Client: The target is bacterial cyclic pyranopterin monophosphate synthase, MoaC: MGMVDVTEKPVMRRQAIASGKIVLAPATISEIRAGRIKKGDPLQVAEIAAMNSAKQTHLLIPHCHQITLDTVKVSFSVEKNFIKARCHVRCQARTGVEMEALVGVSLALNTIWDMVKYLEKDENGQYPGTKMTEIQVEMKEKIAGPASVGKERES

My starting minibinder is: GISPSERVLRTLRGQRREAREGTIEPESREAARRLLEYIVEEAREDGADEEDRANIAEMAEIVAEIEAS

Backbone model:
């Protein structure tokens, strides 16, 4: 049940992009756009949650190695009935960082949900129209270290 | 999915229940009229079918009750 042993693997430049969507009522999105969410801007808080959680992925997913991340960049696209989050992670490491990107985007979406759920709950306390969907890895990539030139796709 | 008016109606029904129980949060109470106004404005701009008009009528009753509570 142990981790993959990466002692012999070279350090390479690694990056990954993950994305996902949270489906919300258009009225809820109107409240977000107008800055009327009482506990603060959900997108700013979600960006912070994504950065923090991406850096802590090894604490959450047991087989993920502890990796020092060089950047975590988060962006949002706000549409009429959904918000799309993207999380772009870059580092130099012995393993890929697609899990760090996935964790970041997932916690961004969870954070948005938590901050706006009072506008989404129905009379039974359920969320009939709210969902997170299309959580995916858009890209992952590794590039040999500084002494090498070339681009390889991770497998 | 369910229409925008139906989604908001269900949320307002939940807020009415919370108001009747004395558990409604301030932010929910403050948002209730704005949710109704969003749907009313959408109906004015895009048109409303029979379902939308019925939903709006019920929403108006709910918001009035919440504000009076």
């Amino acid at each position: 049940m142990g981790m993959v042993d990466v002692t012999e693997k070279p350090v390479m430049r690694r990056q990954a992009i993950a994305s996902g969507k949270i489906v919300l009522a258009p009225a809820t999105i109107s409240e977000i756009r107008a800055g009327r969410i009482k506990k603060g801007d959900p997108l700013q808080v979600a960006e912070i949650a994504a950065m923090n959680s991406a850096k802590q992925t090894h604490l959450l997913i047991p087989h993920c190695h502890q990796i020092t991340l060089d950047t975590v960049k988060v962006s949002f696209s706000v549409e009429k009935n959904f918000i799309k989050a993207r999380c772009h992670v870059r580092c130099q490491a012995r393993t890929g960082v697609e899990m760090e990107a996935l964790v970041g985007v997932s916690l961004a979406l969870n954070t948005i949900w938590d901050m706006v759920k009072y506008l989404e709950k129905d009379e039974n306390g359920q969320y009939p129209g709210t969902k997170m969907t299309e959580i995916q890895v858009e890209m992952k990539e590794k590039i040999a270290g500084p002494a090498s030139v070339g681009k390889e796709r991770e497998s | 999915g369910i229409s925008p008016s139906e989604r908001v109606l269900r949320t307002l029904r939940g807020q009415r229940r919370e108001a009747r129980e004395g558990t409604i949060e301030p932010e929910s109470r403050e948002a209730a009229r704005r949710l109704l106004e969003y749907i009313v404005e959408e109906a004015r701009e895009d048109g409303a079918d029979e379902e939308d008009r019925a939903n709006i009528a019920e929403m108006a009753e709910i918001v009035a009750e919440i504000e009076a509570s």

Consultant: All structures and binding outcomes here are computed predictions, not measurements.

Client: Do the binder edits E27L and L35R give the target a stronger partner?

Consultant: No, a far weaker one is predicted. In the binder's second helix, E27 lies against target K38 and Y118, and L35 against target L119. The candidate has no reliable pose, perhaps because arginine puts charge into a hydrophobic contact. The starting design remains the reference, our best so far.

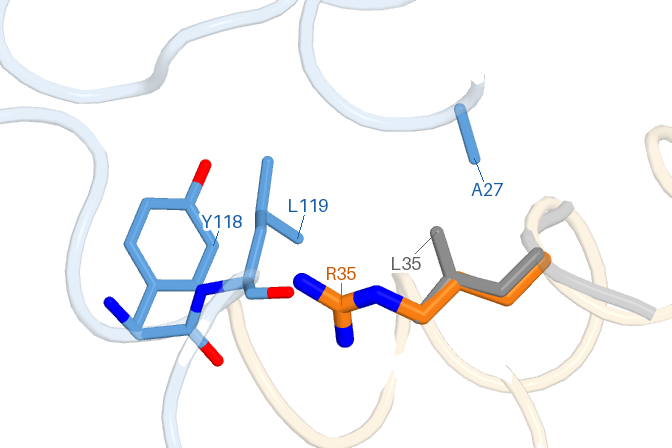
L35R overlaid on the reference pose near target A27, Y118 and L119, with the old side chain gray, the new orange and target residues blue. Dashes in these pictures mark polar contacts in a single prediction; the discussion ignores those that don't recur across predictions.

Client: Does R7L with R34Q retain, exceed or fall short of the reference's binding?

Consultant: It falls far short in the prediction, with no dependable placement. R7, in the first helix, forms a salt bridge with target E120 and a hydrogen bond to the target's G129 backbone. Leucine's side chain can make neither, and glutamine gives up R34's salt bridge with target E31.

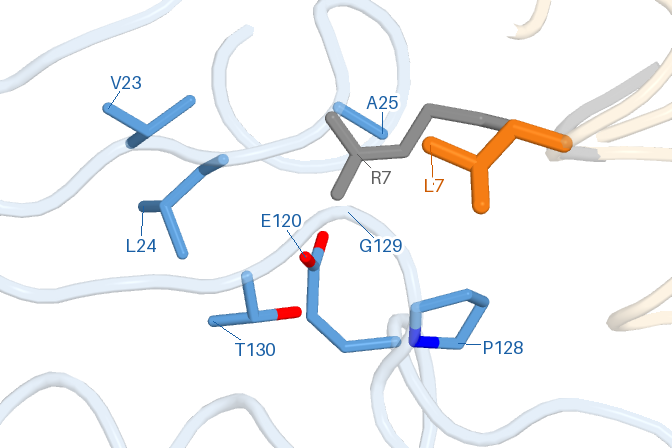
R7L overlaid on the reference pose near target A25, E120 and G129.

Client: Is R7V with R17A worse at binding?

Consultant: Yes, it is predicted to be far worse, and its pose is uncertain. Valine lacks R7's polar reach, while alanine cannot replace R17's hydrogen bond to the target's E123 backbone. Either loss could matter.

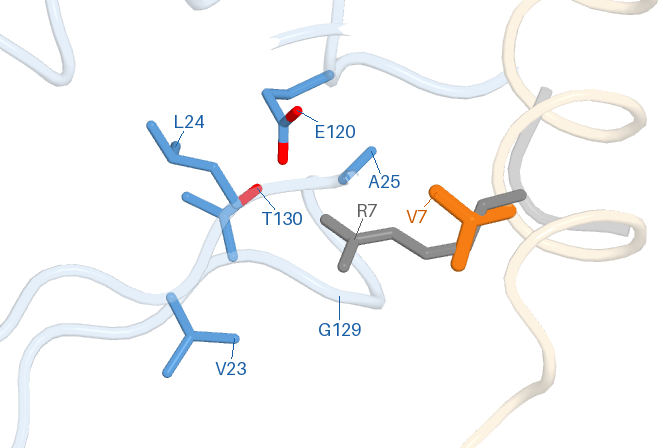
R7V near target A25, E120 and G129.

Client: Do E27M and R34N tend to improve or spoil binding?

Consultant: They tend to spoil predicted binding. M27 keeps target K38 and Y118 and adds K39, while N34 trades the salt bridge with target E31 for a hydrogen bond. Elsewhere, binder R7 loses its bond to target G129, and binder R13 loses target E123, which may outweigh the extra packing.

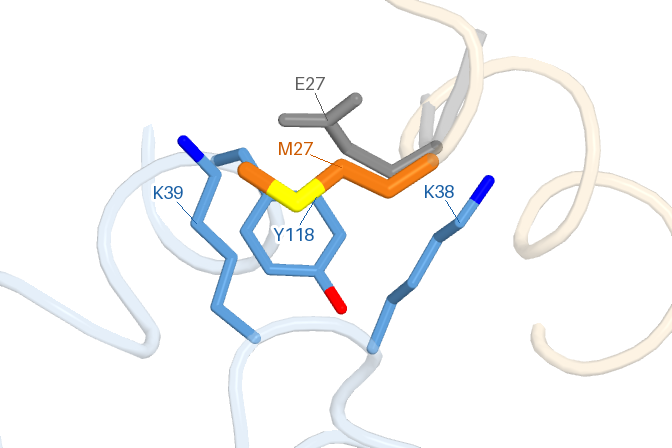
E27M beside target K38, K39 and Y118.

Client: Does R7V with R13H make a stronger partner?

Consultant: No, a much weaker one is expected, without a settled pose. Besides removing R7's polar bonds, this replaces R13, which pairs with target E123. Histidine is shorter and mostly neutral, so probably a poor substitute.

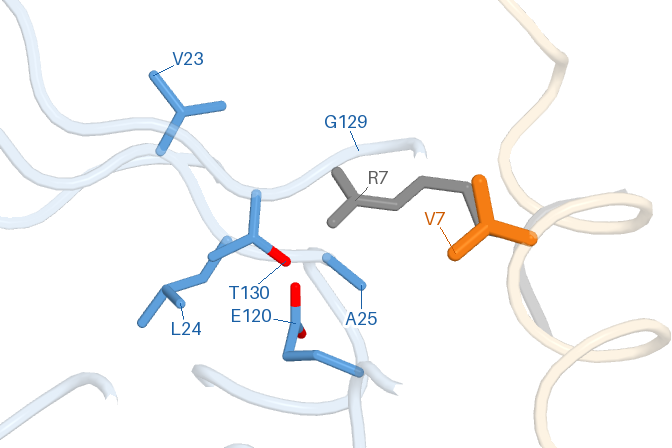
R7V beside target L24, A25 and E120.

Client: Where does R7L with E30K stand against the reference?

Consultant: Its predicted binding falls far short, with no clear docking arrangement. E30 only grazes target K38, but lysine there could repel it, on top of losing R7's bonds.

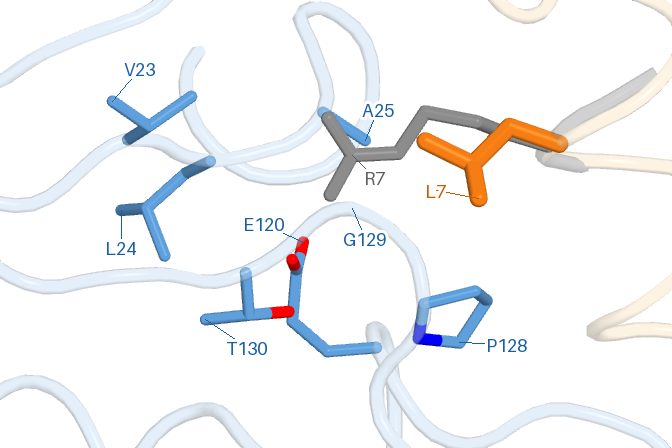
R7L superimposed on the reference pose by target E120, G129 and T130.

Client: Is T11D with R34F a worse binder?

Consultant: Yes, far worse by prediction, and it cannot be placed reliably. T11, in the first helix, rests on target L119 and hydrogen-bonds to the target's K121 backbone. Aspartate may be costly to bury there, and phenylalanine cannot pair with target E31.

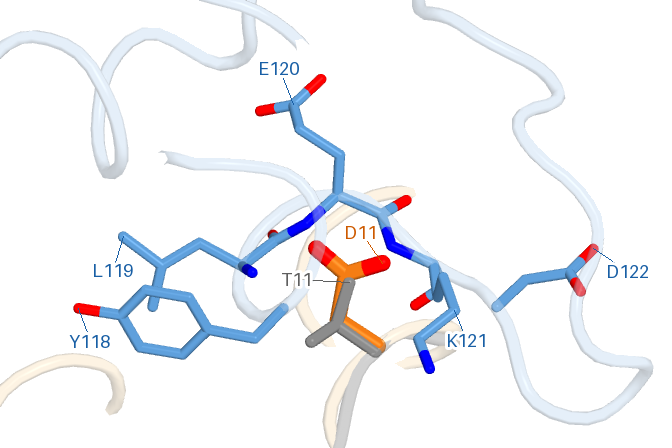
T11D overlaid on the reference pose near target L119, E120 and K121.

Client: Do R7H and E42G improve or spoil binding?

Consultant: They spoil it in the model. H7 touches target A25 and E120 but lacks arginine's salt bridge and hydrogen bond. Glycine removes E42's salt bridge with target K80 and may loosen the second helix.

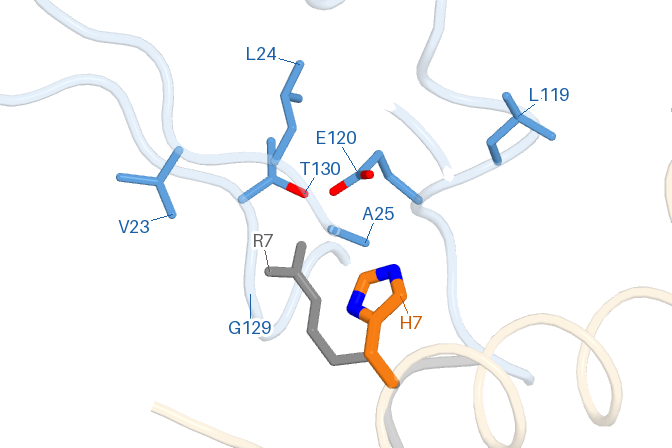
R7H near target A25, E120 and G129.

Client: Does R7F with T11I give a stronger partner?

Consultant: No, the prediction is a far weaker one with no trustworthy pose. Both edits exchange hydrogen-bonding side chains for hydrophobic ones, which may fit poorly along this largely polar stretch of the target.

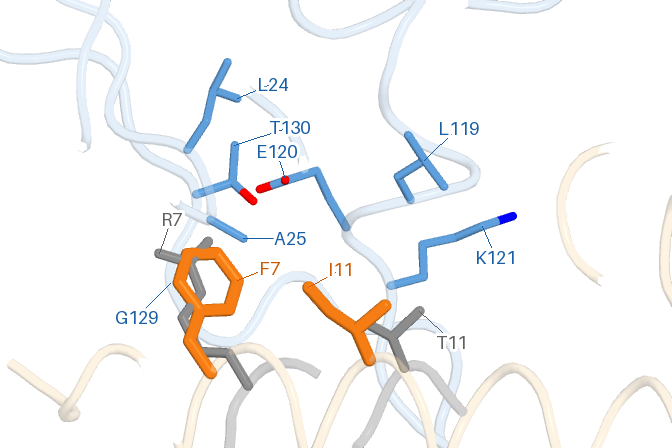
R7F and T11I near target A25, L119, E120 and K121.

Client: Does T11V with Q15N retain, exceed or fall short of the reference?

Consultant: It exceeds it in predicted binding and becomes the reference. Valine, about threonine's size, loses the bond to target K121 but nestles against target L119 and E120. N15 gives up Q15's faint touch on target Y118. The snug fit may help, though these contacts don't clearly explain the gain.

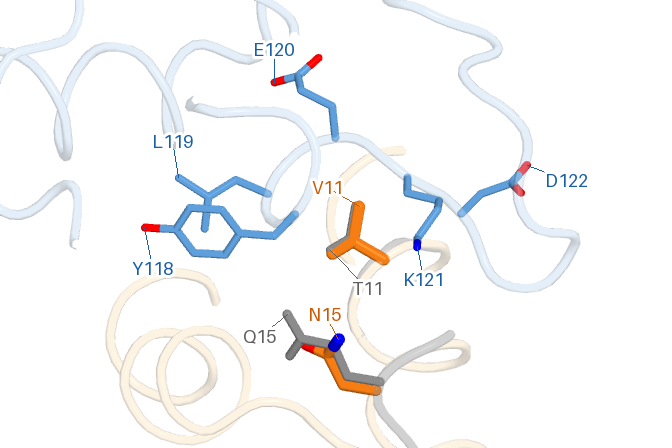
T11V and Q15N near target Y118, L119, E120 and K121.

Client: Is R13E with E27K worse than this reference?

Consultant: Yes, computed binding is far worse, with no convincing pose. Both charges are reversed, so repulsion is plausible: binder E13 would face target E123, and binder K27 would face target K38.

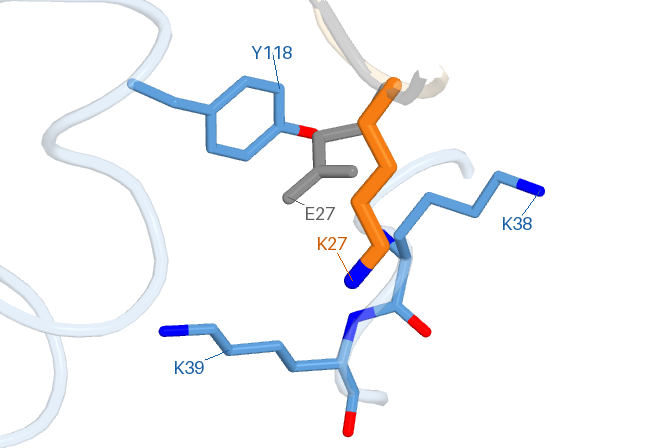
E27K overlaid on the reference pose near target K38, K39 and Y118.

Client: Do R7H and V11I tend to improve or spoil binding?

Consultant: They are predicted to spoil it badly, leaving the pose unresolved. Histidine is unlikely to reproduce R7's bonds to target E120 and G129, and isoleucine may crowd the spot where V11 meets target L119 and E120.

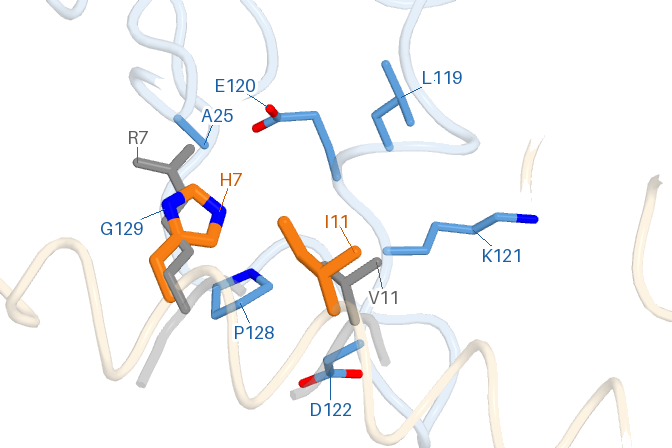
R7H and V11I near target A25, L119, E120 and G129.

Client: Does R10L with L35T make a stronger partner?

Consultant: No, a far weaker one is predicted, with no firm placement. R10 lies against target E123, and their backbones share a hydrogen bond. Leucine could keep that bond but lacks the complementary charge, while threonine offers target L119 less hydrophobic surface than L35.

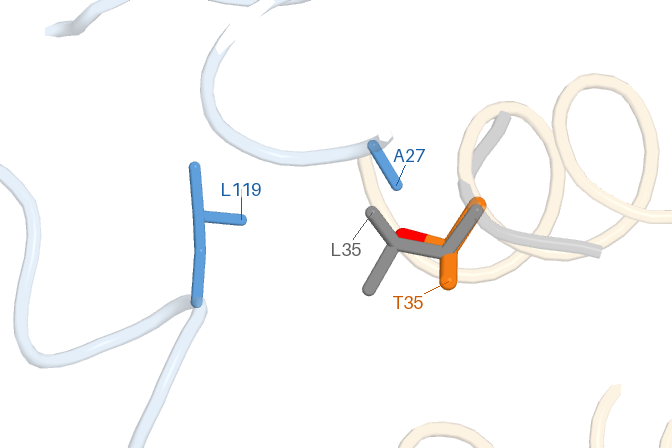
L35T overlaid on the reference pose near target A27 and L119.

Client: How does R7Q with V11T compare with the reference?

Consultant: It exceeds its predicted binding and takes over as reference. Q7 loses target L24 and G129 but keeps A25, and a hydrogen bond to target E120 replaces the salt bridge. T11 regains the target's K121 backbone. Binder I2 also picks up target P128, and binder R10 target D122. Neither edit earns sole credit, but position 7 apparently can do without a charge.

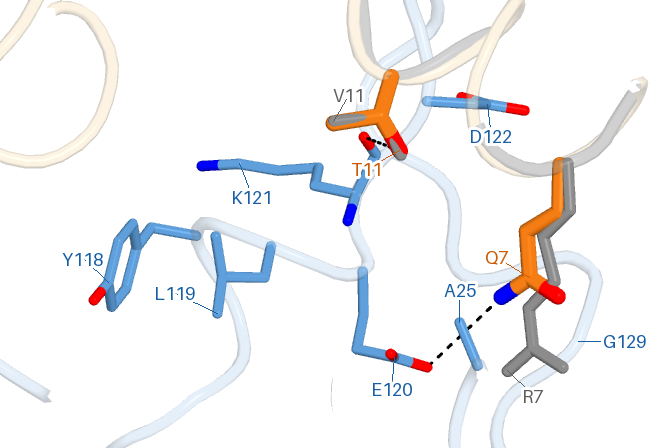
R7Q and V11T near target A25, L119, E120 and K121.

Client: Is G14R with N15F worse at binding?

Consultant: No, it is predicted to be better, and both edits carry forward. G14, in the first helix, scarcely reaches target E123. Arginine lies along target K121, D122 and E123 and hydrogen-bonds to the target's Y118 and K121 backbones, despite K121's like charge. F15 only brushes target Y118 and L119, where N15 had no steady contact. R14 looks the likelier contributor, though the edits come together.

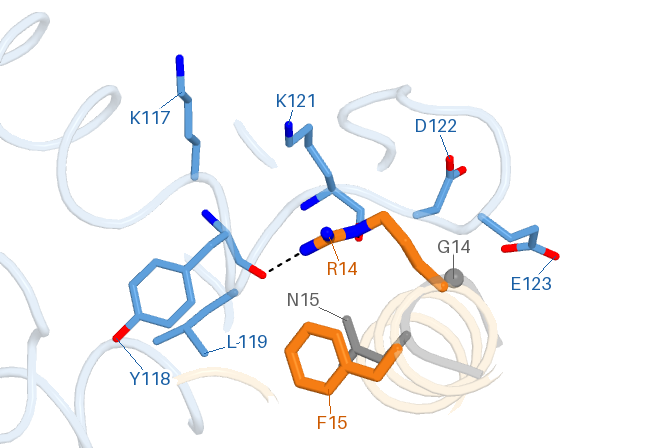
G14R and N15F near target Y118, L119, K121, D122 and E123.

Client: Do I2Q and L35Q improve or spoil binding?

Consultant: They spoil predicted binding severely. Q2, in the opening loop, keeps I2's contact with target P128. L35 sits on target A27 in this reference, whereas Q35 merely skims target A27, E31 and L119. Binder Q7 also loses its bond to target E120, and binder R14 its packing on target E123, suggesting the disturbance spreads across both helices.

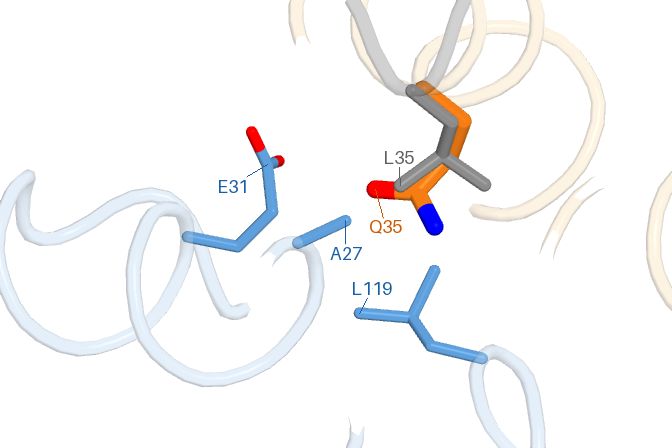
L35Q near target A27, E31 and L119.

Client: Does E25Y with Y38R give a stronger partner?

Consultant: No, a far weaker one is expected. The binder's loop residue E25 hardly meets target K38, while Y25 packs against target K38 and Y118. But binder Y38 covers target P26, A27 and S30, and arginine keeps only A27. Binder E42 swaps its salt bridge with target K80 for contact with target P26, and binder P4 and Q7 lose target P26 and A25, respectively. Losing the broad ring plausibly outweighs the loop's gain.

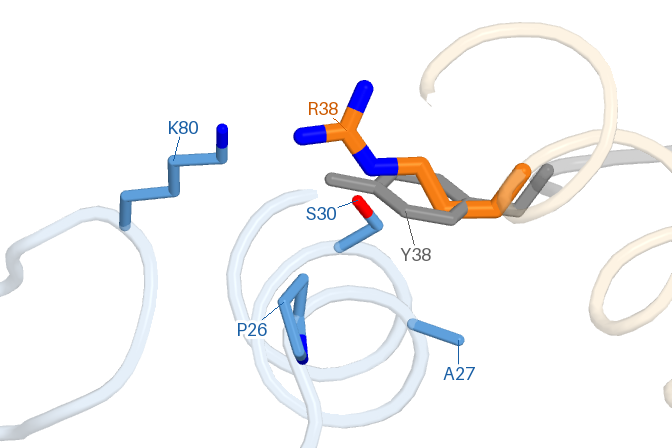
Y38R near target P26, A27, S30 and K80.

Client: Which design is best overall?

Consultant: The one carrying R7Q, G14R and Q15F, with T11 restored. It has a confidently modelled interface and far better predicted binding than the start: GISPSEQVLRTLRRFRREAREGTIEPESREAARRLLEYIVEEAREDGADEEDRANIAEMAEIVAEIEAS

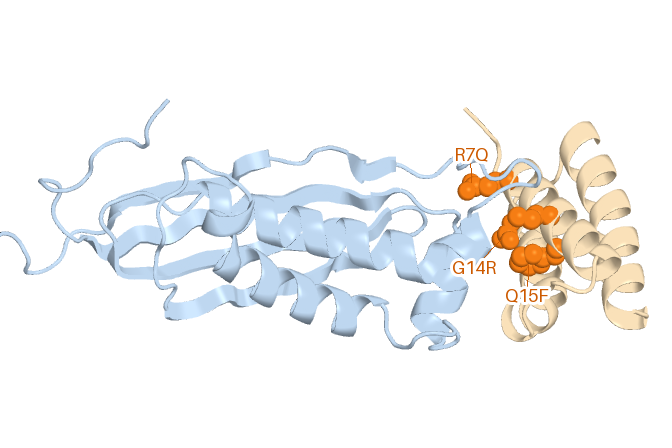
The final complex, with the target pale blue, the binder pale orange and side chains differing from the start as orange spheres.

Client: What does this target want from a binder?

Consultant: The predictions favor a polar first helix along target Y118 to E123. That means glutamine at binder position 7 bonding to target E120, a compact threonine or valine at 11 against target L119, and arginines at 10, 13, 14 and 17 around target E123 and the neighboring backbone.

On the second helix, they favor leucine at 35 and tyrosine at 38 over the target's P26, A27 and S30 patch. Around these, binder E27, R34 and E42 complement target K38, E31 and K80, respectively.

They disfavor hydrophobic residues or histidine at 7, isoleucine or aspartate at 11, polar replacements at 35, arginine at 38, and charge reversals at 13 and 27. Because the edits come in pairs, each single-position preference remains an inference.